An antibody Fv against the bacterial protein ThiS

The starting design was an antibody Fv placed against ThiS, a small sulfur carrier in thiamine biosynthesis. Its second heavy-chain loop lay over the target's Leu25, Val26, Val32 and Phe59, the first met the strand bearing Glu8, and the third reached Ile12, Glu13 and Leu21. The light chain touched Glu13, Ser17 and Thr20. All structures and binding outcomes described here were computed, not measured.

Target sequence: MIIYLNGEEHQIEAGTSLTTLVSGLVADPRGVAIERNRIIVMKSQWDQTILADGDQLEFVQFVGGG

Starting design: VH: DVKLQESGGGSVKLGGSLKLSCVVSGFSFSLSVLSWVRQTPEKRLELVAVIYPIFGETYYPDNVKGRFTISRDNAENTLYLQMSSLKSEDTALYYCARFDPTSPENTYWGQGTSVTVSS VL: DIQLTQSPASLAVSLGQRATISCRASQSVIFDGKNLLHWYQHKPGQPPKLLIKYASTLVSGVPARFSGSGSGTDFTLNIHPVEEEDTATYYCQHHYSIYSTFGGGTKLEIK

Predicted starting complex, target first:
């Protein structure tokens, strides 16, 4: 199925959780925030968030001071 | 029509440097986790570098850390491996690879480029 | 890091018989309910080719004579019936986040 990551098309297997996607595309997910279809998905909900065809994801990295 | 083509291999002396290239087509280069994997003369497969999309993080195992640098040029769809301070144990066939952790069958390998490190 | 130990290191099998290759992981490779353990075939002069994903799922286009089984730490690749074109080195692989670990390989030859 097809999703969009920061505006770019990306093919994934059906049934992929947000945790699995982030773990595969980001080396350290602790500093990452995710918007799914313009709604922030809290890290505690990533395991239960199953991606759907056409989902629009925005990945944002928190940068600490300095 | 996925294609990964390595180049830049050759013979080099101990302590020398070499830069490998991998030109890619047929998938989203900018959203891919890209890797260099080598096959040693003993037929072992070893990961030597990874570059992640999105934030550009890199990873190196301890035996090459500080000597190898992975980089990419998204405009040229080209992955690089800069190798320096080469040792005899770096003699291997070097593959570029795209591993897809969410869809393993979308994992692709190049044909490999040979690196020989000699005294 | 997860270590993968393959056995045997080499195997000679008669045409049409069964080849059995084992892979043991130093710790469980299960993530999100899936065995993150895959099998590759590597022939000289060619890139490695994925045969089996998630321990037991046959990749599209791979002949049905290849099969995989196992879970957690113990895994098996079976080839039956073995054909001449199956001469290759076979690797198990674990890939998760920054880890991409390969077994030591098993060289299969046809007697």
């Amino acid at each position: 199925m097809i999703i969009y990551l920061n505006g770019e098309e990306h093919q994934i297997e059906a049934g992929t959780s947000l945790t699995t996607l982030v773990s595969g595309l980001v080396a350290d997910p602790r500093g990452v925030a995710i918007e799914r279809n313009r709604i922030i998905v809290m890290k505690s909900q990533w395991d239960q968030t199953i991606l759907a065809d056409g989902d629009q994801l925005e990945f944002v990295q928190f940068v600490g001071g300095g | 029509d996925v294609k990964l083509q390595e180049s830049g291999g050759g013979s080099v002396k101990l302590g020398g440097s070499l830069k490998l290239s991998c030109v890619v087509s047929g998938f989203s280069f900018s959203l891919s986790v890209l890797s260099w994997v080598r096959q040693t003369p003993e037929k072992r497969l070893e990961l030597v570098a990874v570059i992640y999309p999105i934030f550009g993080e890199t990873y190196y195992p301890d035996n090459v850390k500080g000597r190898f640098t992975i980089s990419r040029d998204n405009a040229e769809n080209t992955l690089y491996l800069q190798m320096s301070s080469l040792k005899s144990e770096d003699t291997a066939l070097y593959y570029c690879a795209r591993f897809d952790p969410t869809s393993p069958e979308n994992t692709y390998w190049g044909q490999g480029t040979s690196v020989t490190v000699s005294s | 890091d997860i270590q993968l130990t393959q056995s045997p290191a080499s195997l000679a099998v008669s045409l049409g018989q069964r080849a059995t290759i084992s892979c043991r992981a130093s710790q469980s490779v299960i993530f999100d309910g899936k065995n993150l353990l895959h099998w590759y075939q590597h022939k000289p002069g060619q890139p490695p080719k994925l045969l089996i994903k998630y321990a037991s799922t046959l990749v599209s286009g791979v002949p049905a004579r290849f099969s995989g089984s196992g879970s957690g730490t113990d895994f098996t690749l079976n080839i039956h019936p073995v054909e001449e074109e199956d001469t290759a080195t076979y690797y198990c692989q674990h890939h998760y986040s920054i880890y991409s670990t390969f077994g030591g390989g098993t060289k299969l030859e046809i007697k």

Binder residues carry H: or L: for the heavy or light chain, each numbered sequentially. Residues without a prefix belong to the target.

The first mutant had serine in place of H:Phe55, which rested on Val26, Val32, Phe59, Val60 and Gln61, and threonine in place of L:Phe31, which grazed the helix around Thr20. It was predicted to bind less tightly than the starting design. The serine only brushed Gln61 and the threonine Thr20, so lost nonpolar coverage probably mattered.

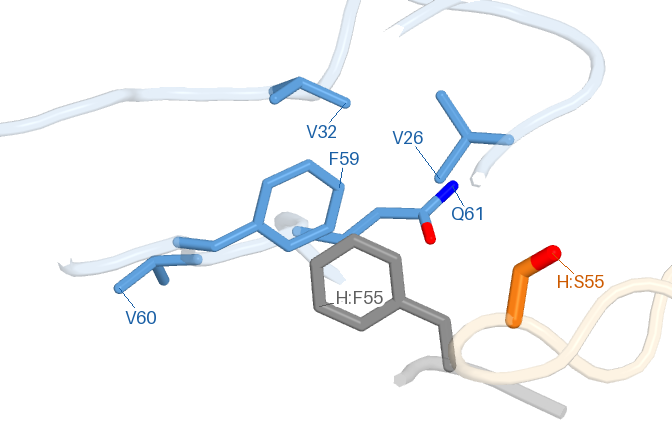
Serine in place of H:Phe55 near Val26, Val32 and Phe59, with the old side chain gray, the new one orange and target residues blue. The close-ups each come from a single predicted structure, whose polar contacts are dashed; the discussion ignores those that don't recur across predictions.

Next came aspartate in place of H:Ile54, which lay against Leu25 and Phe59, and glutamine in place of L:Tyr96, which skimmed Ser23. In silico, affinity declined sharply, and no reliable pose emerged. Burying a carboxylate among nonpolar side chains is a plausible cause.

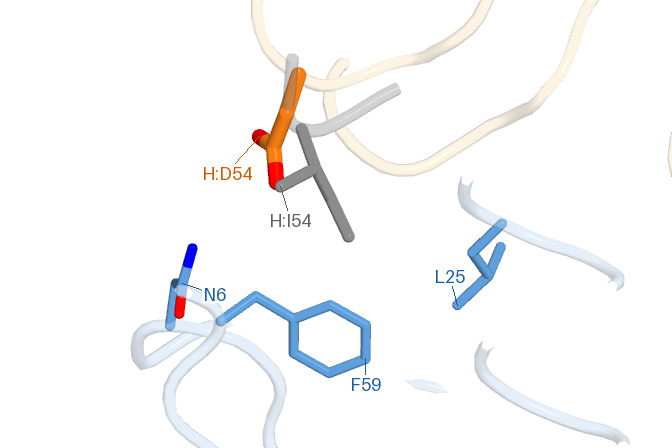
Aspartate in place of H:Ile54 near Leu25 and Phe59, laid onto the earlier pose.

Another mutant put proline in place of H:Leu31, which touched Leu5, Glu8 and His10, and methionine in place of H:Tyr52, which covered Leu25, Val26 and Ala27. Predicted binding stayed about the same. Proline kept those neighbors and added a backbone hydrogen bond to His10, while methionine retained Leu25 and Val26. H:Ser30 lost its bond to Glu8, and gains and losses may have canceled.

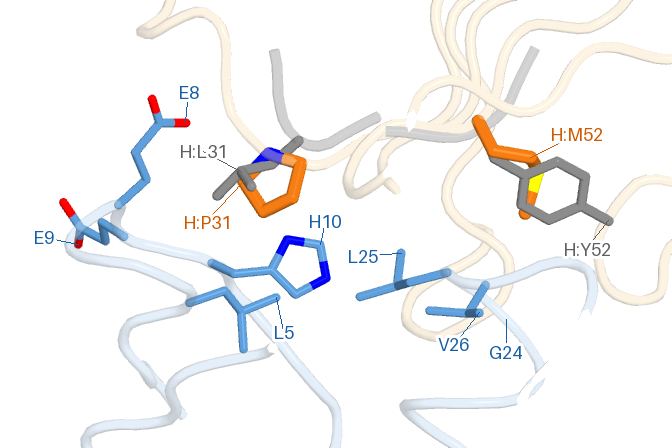
Proline in place of H:Leu31 and methionine in place of H:Tyr52, with Leu5, His10, Leu25 and Val26.

Threonine in place of H:Ser28, at the fringe of Glu8 and Glu9, was paired with glutamine in place of H:Tyr52, over Leu25 to Ala27. This left the modeled hold looser, with no dependable pose. A polar amide may suit that nonpolar surface poorly.

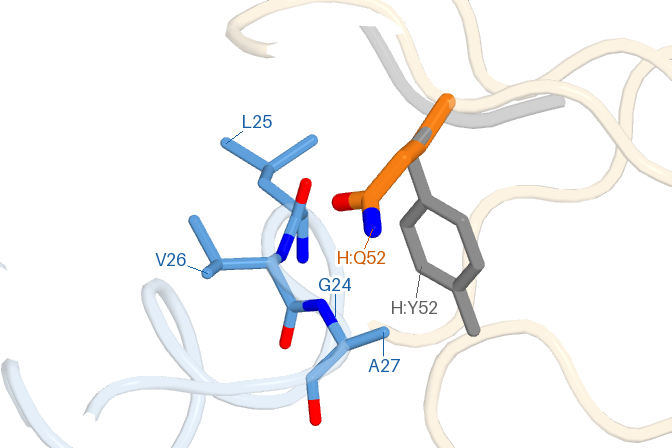
Glutamine in place of H:Tyr52 beside Leu25, Val26 and Ala27.

Tyrosine in place of H:Pro53 and methionine in place of H:Ile54 altered two residues resting on Leu25. The mutant was predicted to bind less tightly. Methionine reached further, to Leu5 and Val26, but tyrosine made only glancing contact, and H:Leu31 left Leu5 as H:Phe55 left Val32. The larger residues may have disturbed their neighbors.

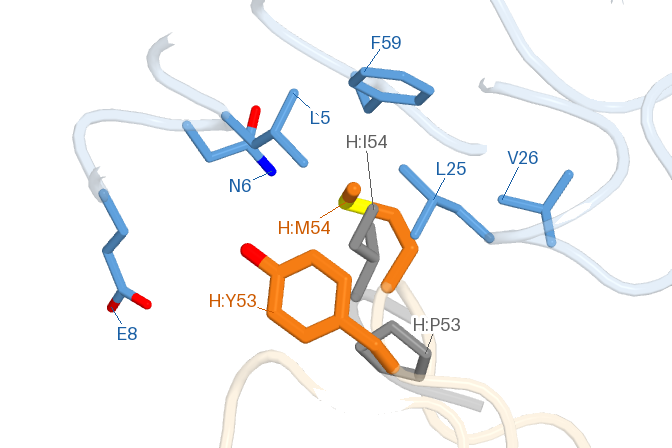
Tyrosine in place of H:Pro53 and methionine in place of H:Ile54, with Leu5, Leu25 and Phe59.

Asparagine in place of H:Leu31, beside Leu5, Glu8 and His10, came with phenylalanine in place of H:Ser103, which touched Glu13. Computed affinity improved, and this mutant became the working design. Asparagine hydrogen-bonded to the Leu5 backbone, and the ring spread across Gln11, Ile12 and Glu13. H:Thr102 gained a backbone-to-backbone bond with Glu13, and H:Asn106 a bond to Gln11. Both replacements may have improved the fit to these strands.

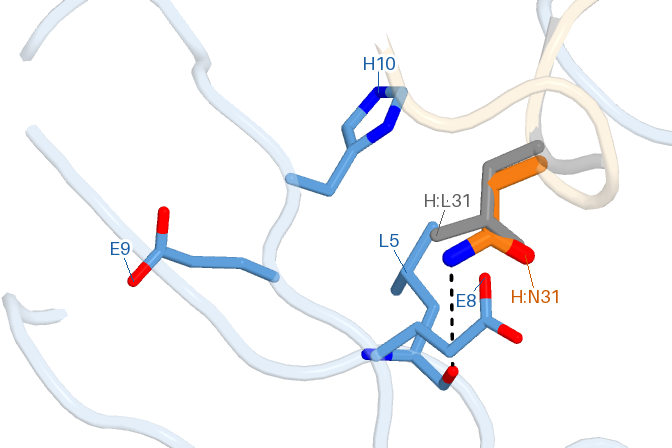
Asparagine in place of H:Leu31 near Leu5, Glu8 and His10.

The next mutant had proline in place of H:Phe55, then on Val26, Val32 and Gln61, and alanine in place of L:Tyr54, which leaned on Glu13. Predicted binding fell steeply. Proline kept only Gln61, alanine made no lasting contact, and H:Glu57 lost its bond to the Asp28 backbone. Both sites were probably left underfilled.

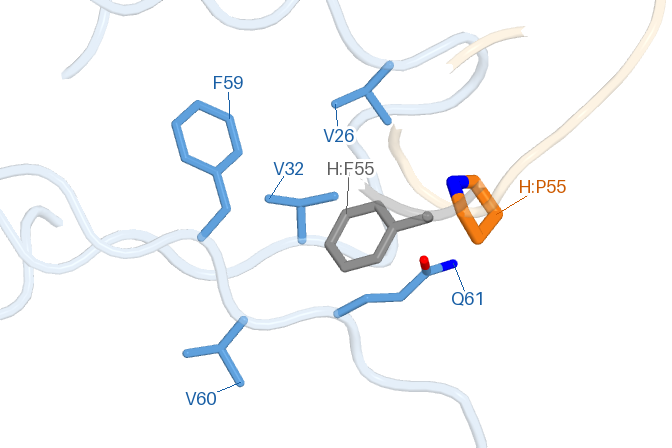
Proline in place of H:Phe55 near Val26, Val32 and Gln61.

Lysine in place of H:Pro104, against Glu13, accompanied glycine in place of L:Ser97, lightly touching Ser23, Val26 and Ala27. The modeled hold loosened. Lysine met Gln11 and bonded to its backbone but formed no salt bridge with Glu13, while H:Pro101 left Gly24. Removing a proline and adding a glycine may have made the loops too flexible.

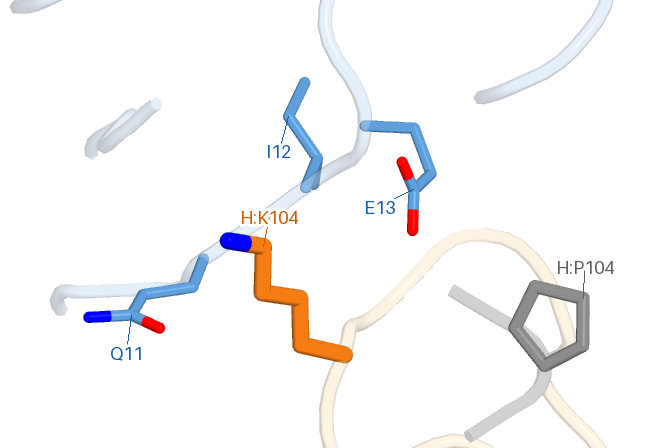
Lysine in place of H:Pro104 near Gln11 and Glu13, with the earlier binder laid onto the new pose.

Leucine was then put in place of both H:Asp100, which grazed His10 and Gln11, and H:Thr102, which hydrogen-bonded to His10 and Glu13 and nestled against Ile12 and Leu21. This mutant was predicted to bind far less tightly. H:Leu100 found no steady partner, H:Leu102 touched only Thr20, and the salt bridge from L:Lys53 to Glu13 disappeared. Leucine may have been too large for the threonine's niche.

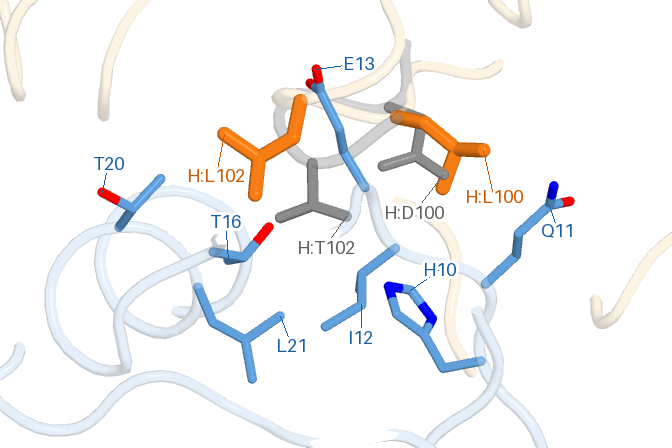
Leucine in place of H:Asp100 and H:Thr102, with His10, Ile12, Thr20 and Leu21.

Arginine in place of H:Ser30, a hydrogen-bond partner of Glu8, was combined with isoleucine in place of H:Phe55, on Val26, Val32 and Gln61. In silico, affinity rose, and both replacements entered the working design. Arginine formed a salt bridge with Glu8, isoleucine kept Val32 and Gln61, and H:Ile54 picked up Val26. Charge pairing probably helped while the nonpolar patch stayed covered.

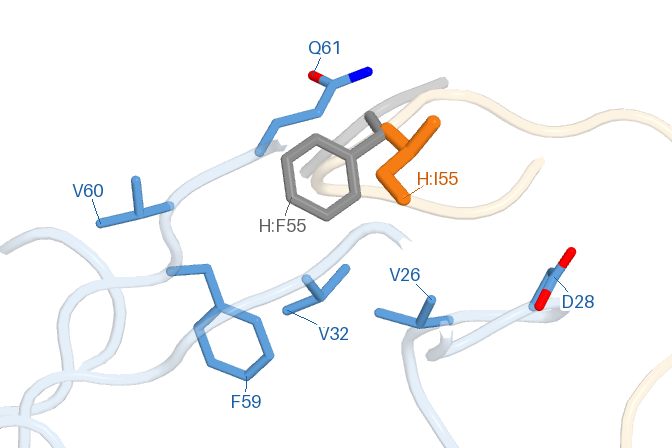
Isoleucine in place of H:Phe55 near Val26, Val32 and Gln61.

Another mutant restored leucine in place of H:Asn31, which bonded to the Leu5 backbone, and put proline in place of H:Phe103, which spanned Gln11 to Glu13. Predicted binding dropped greatly. Leucine touched Leu5 and Glu8 without that bond, proline missed Gln11, and H:Thr102 lost its bonds to His10 and Glu13. Weaker anchoring along the strands was the likely reason.

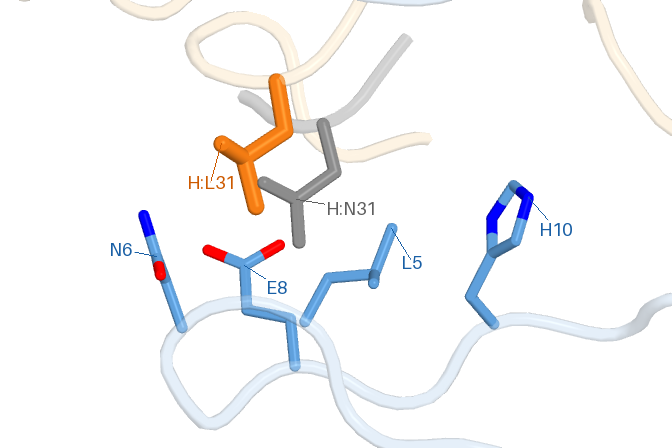
Leucine in place of H:Asn31 near Leu5 and Glu8.

Tyrosine in place of H:Pro53, on Leu25, was tried with arginine in place of H:Glu57, which touched Val26 and Ala27 and bonded to the backbone of Ala27 and Asp28. The modeled hold became much looser, and no trustworthy pose was found. Arginine cannot accept hydrogen bonds as a carboxylate does, although the tyrosine may share the blame.

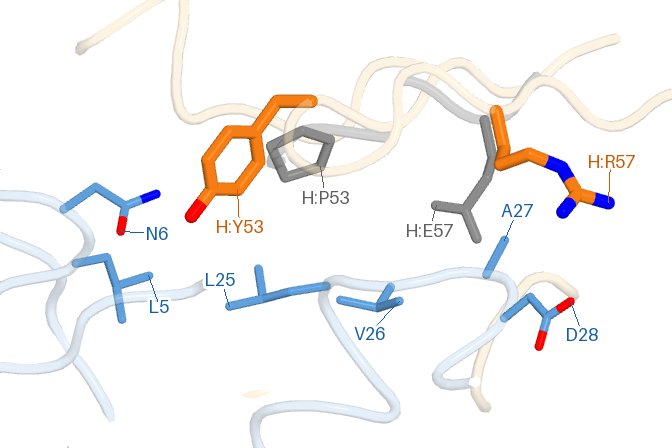
Tyrosine in place of H:Pro53 and arginine in place of H:Glu57, with Leu25, Ala27 and Asp28.

Tyrosine in place of H:Pro101, on Gly24, came with phenylalanine in place of H:Thr102, which touched Leu21 and bonded to His10 and Glu13. The mutant was predicted to bind much less tightly. Phenylalanine made broad contact, including Ile12, Thr20 and Leu21, but neither hydrogen bond survived. Tyrosine merely brushed Thr20, and L:Asp32 lost its bond to Ser17. The rings probably pushed the binder out of register.

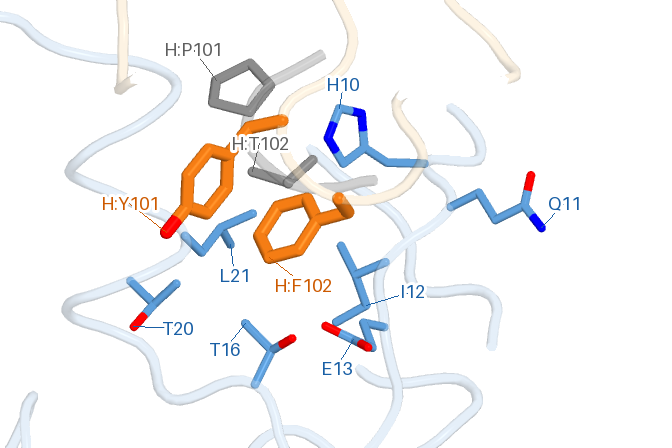
Tyrosine in place of H:Pro101 and phenylalanine in place of H:Thr102, with Ile12, Thr20 and Leu21.

Histidine in place of H:Arg30, the partner of Glu8, was paired with tryptophan in place of H:Glu57, bonded to the backbone of Ala27 and Asp28. Computed affinity declined steeply, without a credible pose. A mostly neutral histidine and a bulky indole presumably could not reproduce those polar interactions.

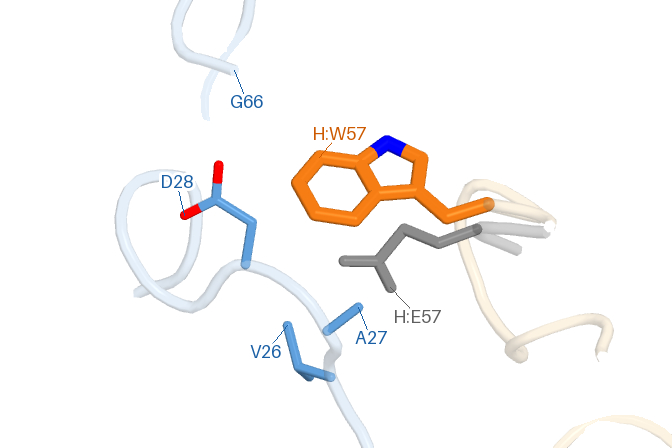
Tryptophan in place of H:Glu57 near Ala27 and Asp28, laid onto the earlier pose.

Methionine in place of H:Thr102, among His10, Glu13 and Leu21, accompanied histidine in place of H:Asn106, bonded to Gln11. Predicted binding went down. Methionine lay against Thr20 and Ser23 instead, and histidine touched Gln11 without a hydrogen bond. Again, a larger residue seemed unable to occupy the threonine's site.

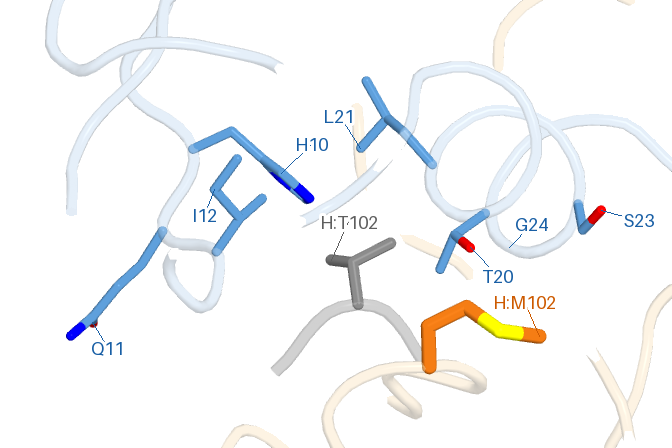
Methionine in place of H:Thr102 near His10, Thr20, Leu21 and Ser23.

Alanine in place of H:Tyr52, on Leu25 and Val26, came with serine in place of H:Asp100, just reaching His10 and Gln11. The modeled hold tightened, and both replacements were kept. Neither new residue made much contact, but H:Ile54 gained Leu25, H:Ser28 gained Glu8, and H:Thr102 regained Ile12 while losing its bond to His10. Smaller side chains may have let their neighbors settle, though the contacts alone did not establish why.

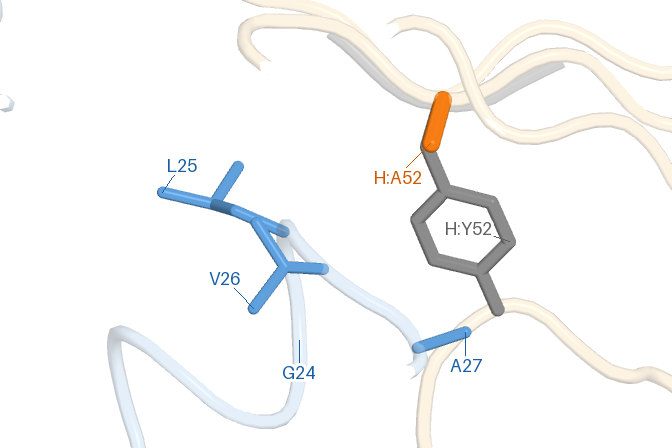
Alanine in place of H:Tyr52 beside Leu25 and Val26.

That mutant was the best overall, with a confidently modeled interface and predicted binding far stronger than at the start. It carried H:Arg30, H:Asn31, H:Ala52, H:Ile55, H:Ser100 and H:Phe103.

Final design: VH: DVKLQESGGGSVKLGGSLKLSCVVSGFSFRNSVLSWVRQTPEKRLELVAVIAPIIGETYYPDNVKGRFTISRDNAENTLYLQMSSLKSEDTALYYCARFSPTFPENTYWGQGTSVTVSS VL: DIQLTQSPASLAVSLGQRATISCRASQSVIFDGKNLLHWYQHKPGQPPKLLIKYASTLVSGVPARFSGSGSGTDFTLNIHPVEEEDTATYYCQHHYSIYSTFGGGTKLEIK

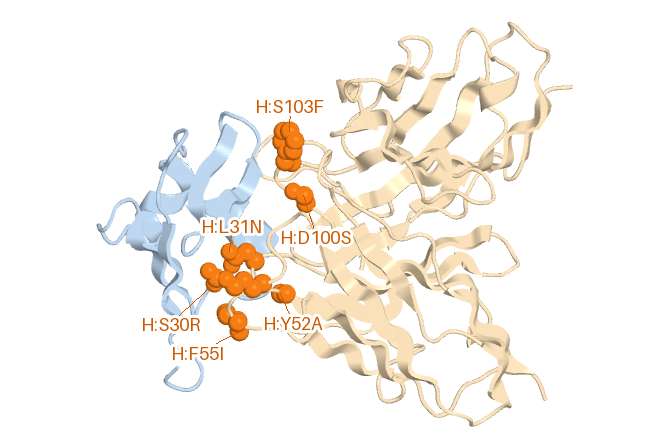
The final complex, with the target pale blue, the binder pale orange and side chains that differ from the start as orange spheres.

Because replacements came in pairs, individual preferences remained inferences. The predictions favored nonpolar cover for Leu25, Val26, Val32 and Phe59, supplied by H:Pro53, H:Ile54 and H:Ile55, with a small residue at H:52. Along the strands, they favored a positive charge at H:30 for Glu8, an amide at H:31 for the Leu5 backbone, and an aromatic ring at H:103 over Gln11 to Glu13. They also favored retaining the compact H:Thr102 against Ile12 and Leu21, the carboxylate of H:Glu57 at the backbone of Ala27 and Asp28, and L:Lys53 and L:Tyr54 beside Glu13. They disfavored mutants that brought charge to H:54, serine or proline to H:55, or added bulk to H:53, H:57, H:101 or H:102, even when the larger side chain touched more of the target.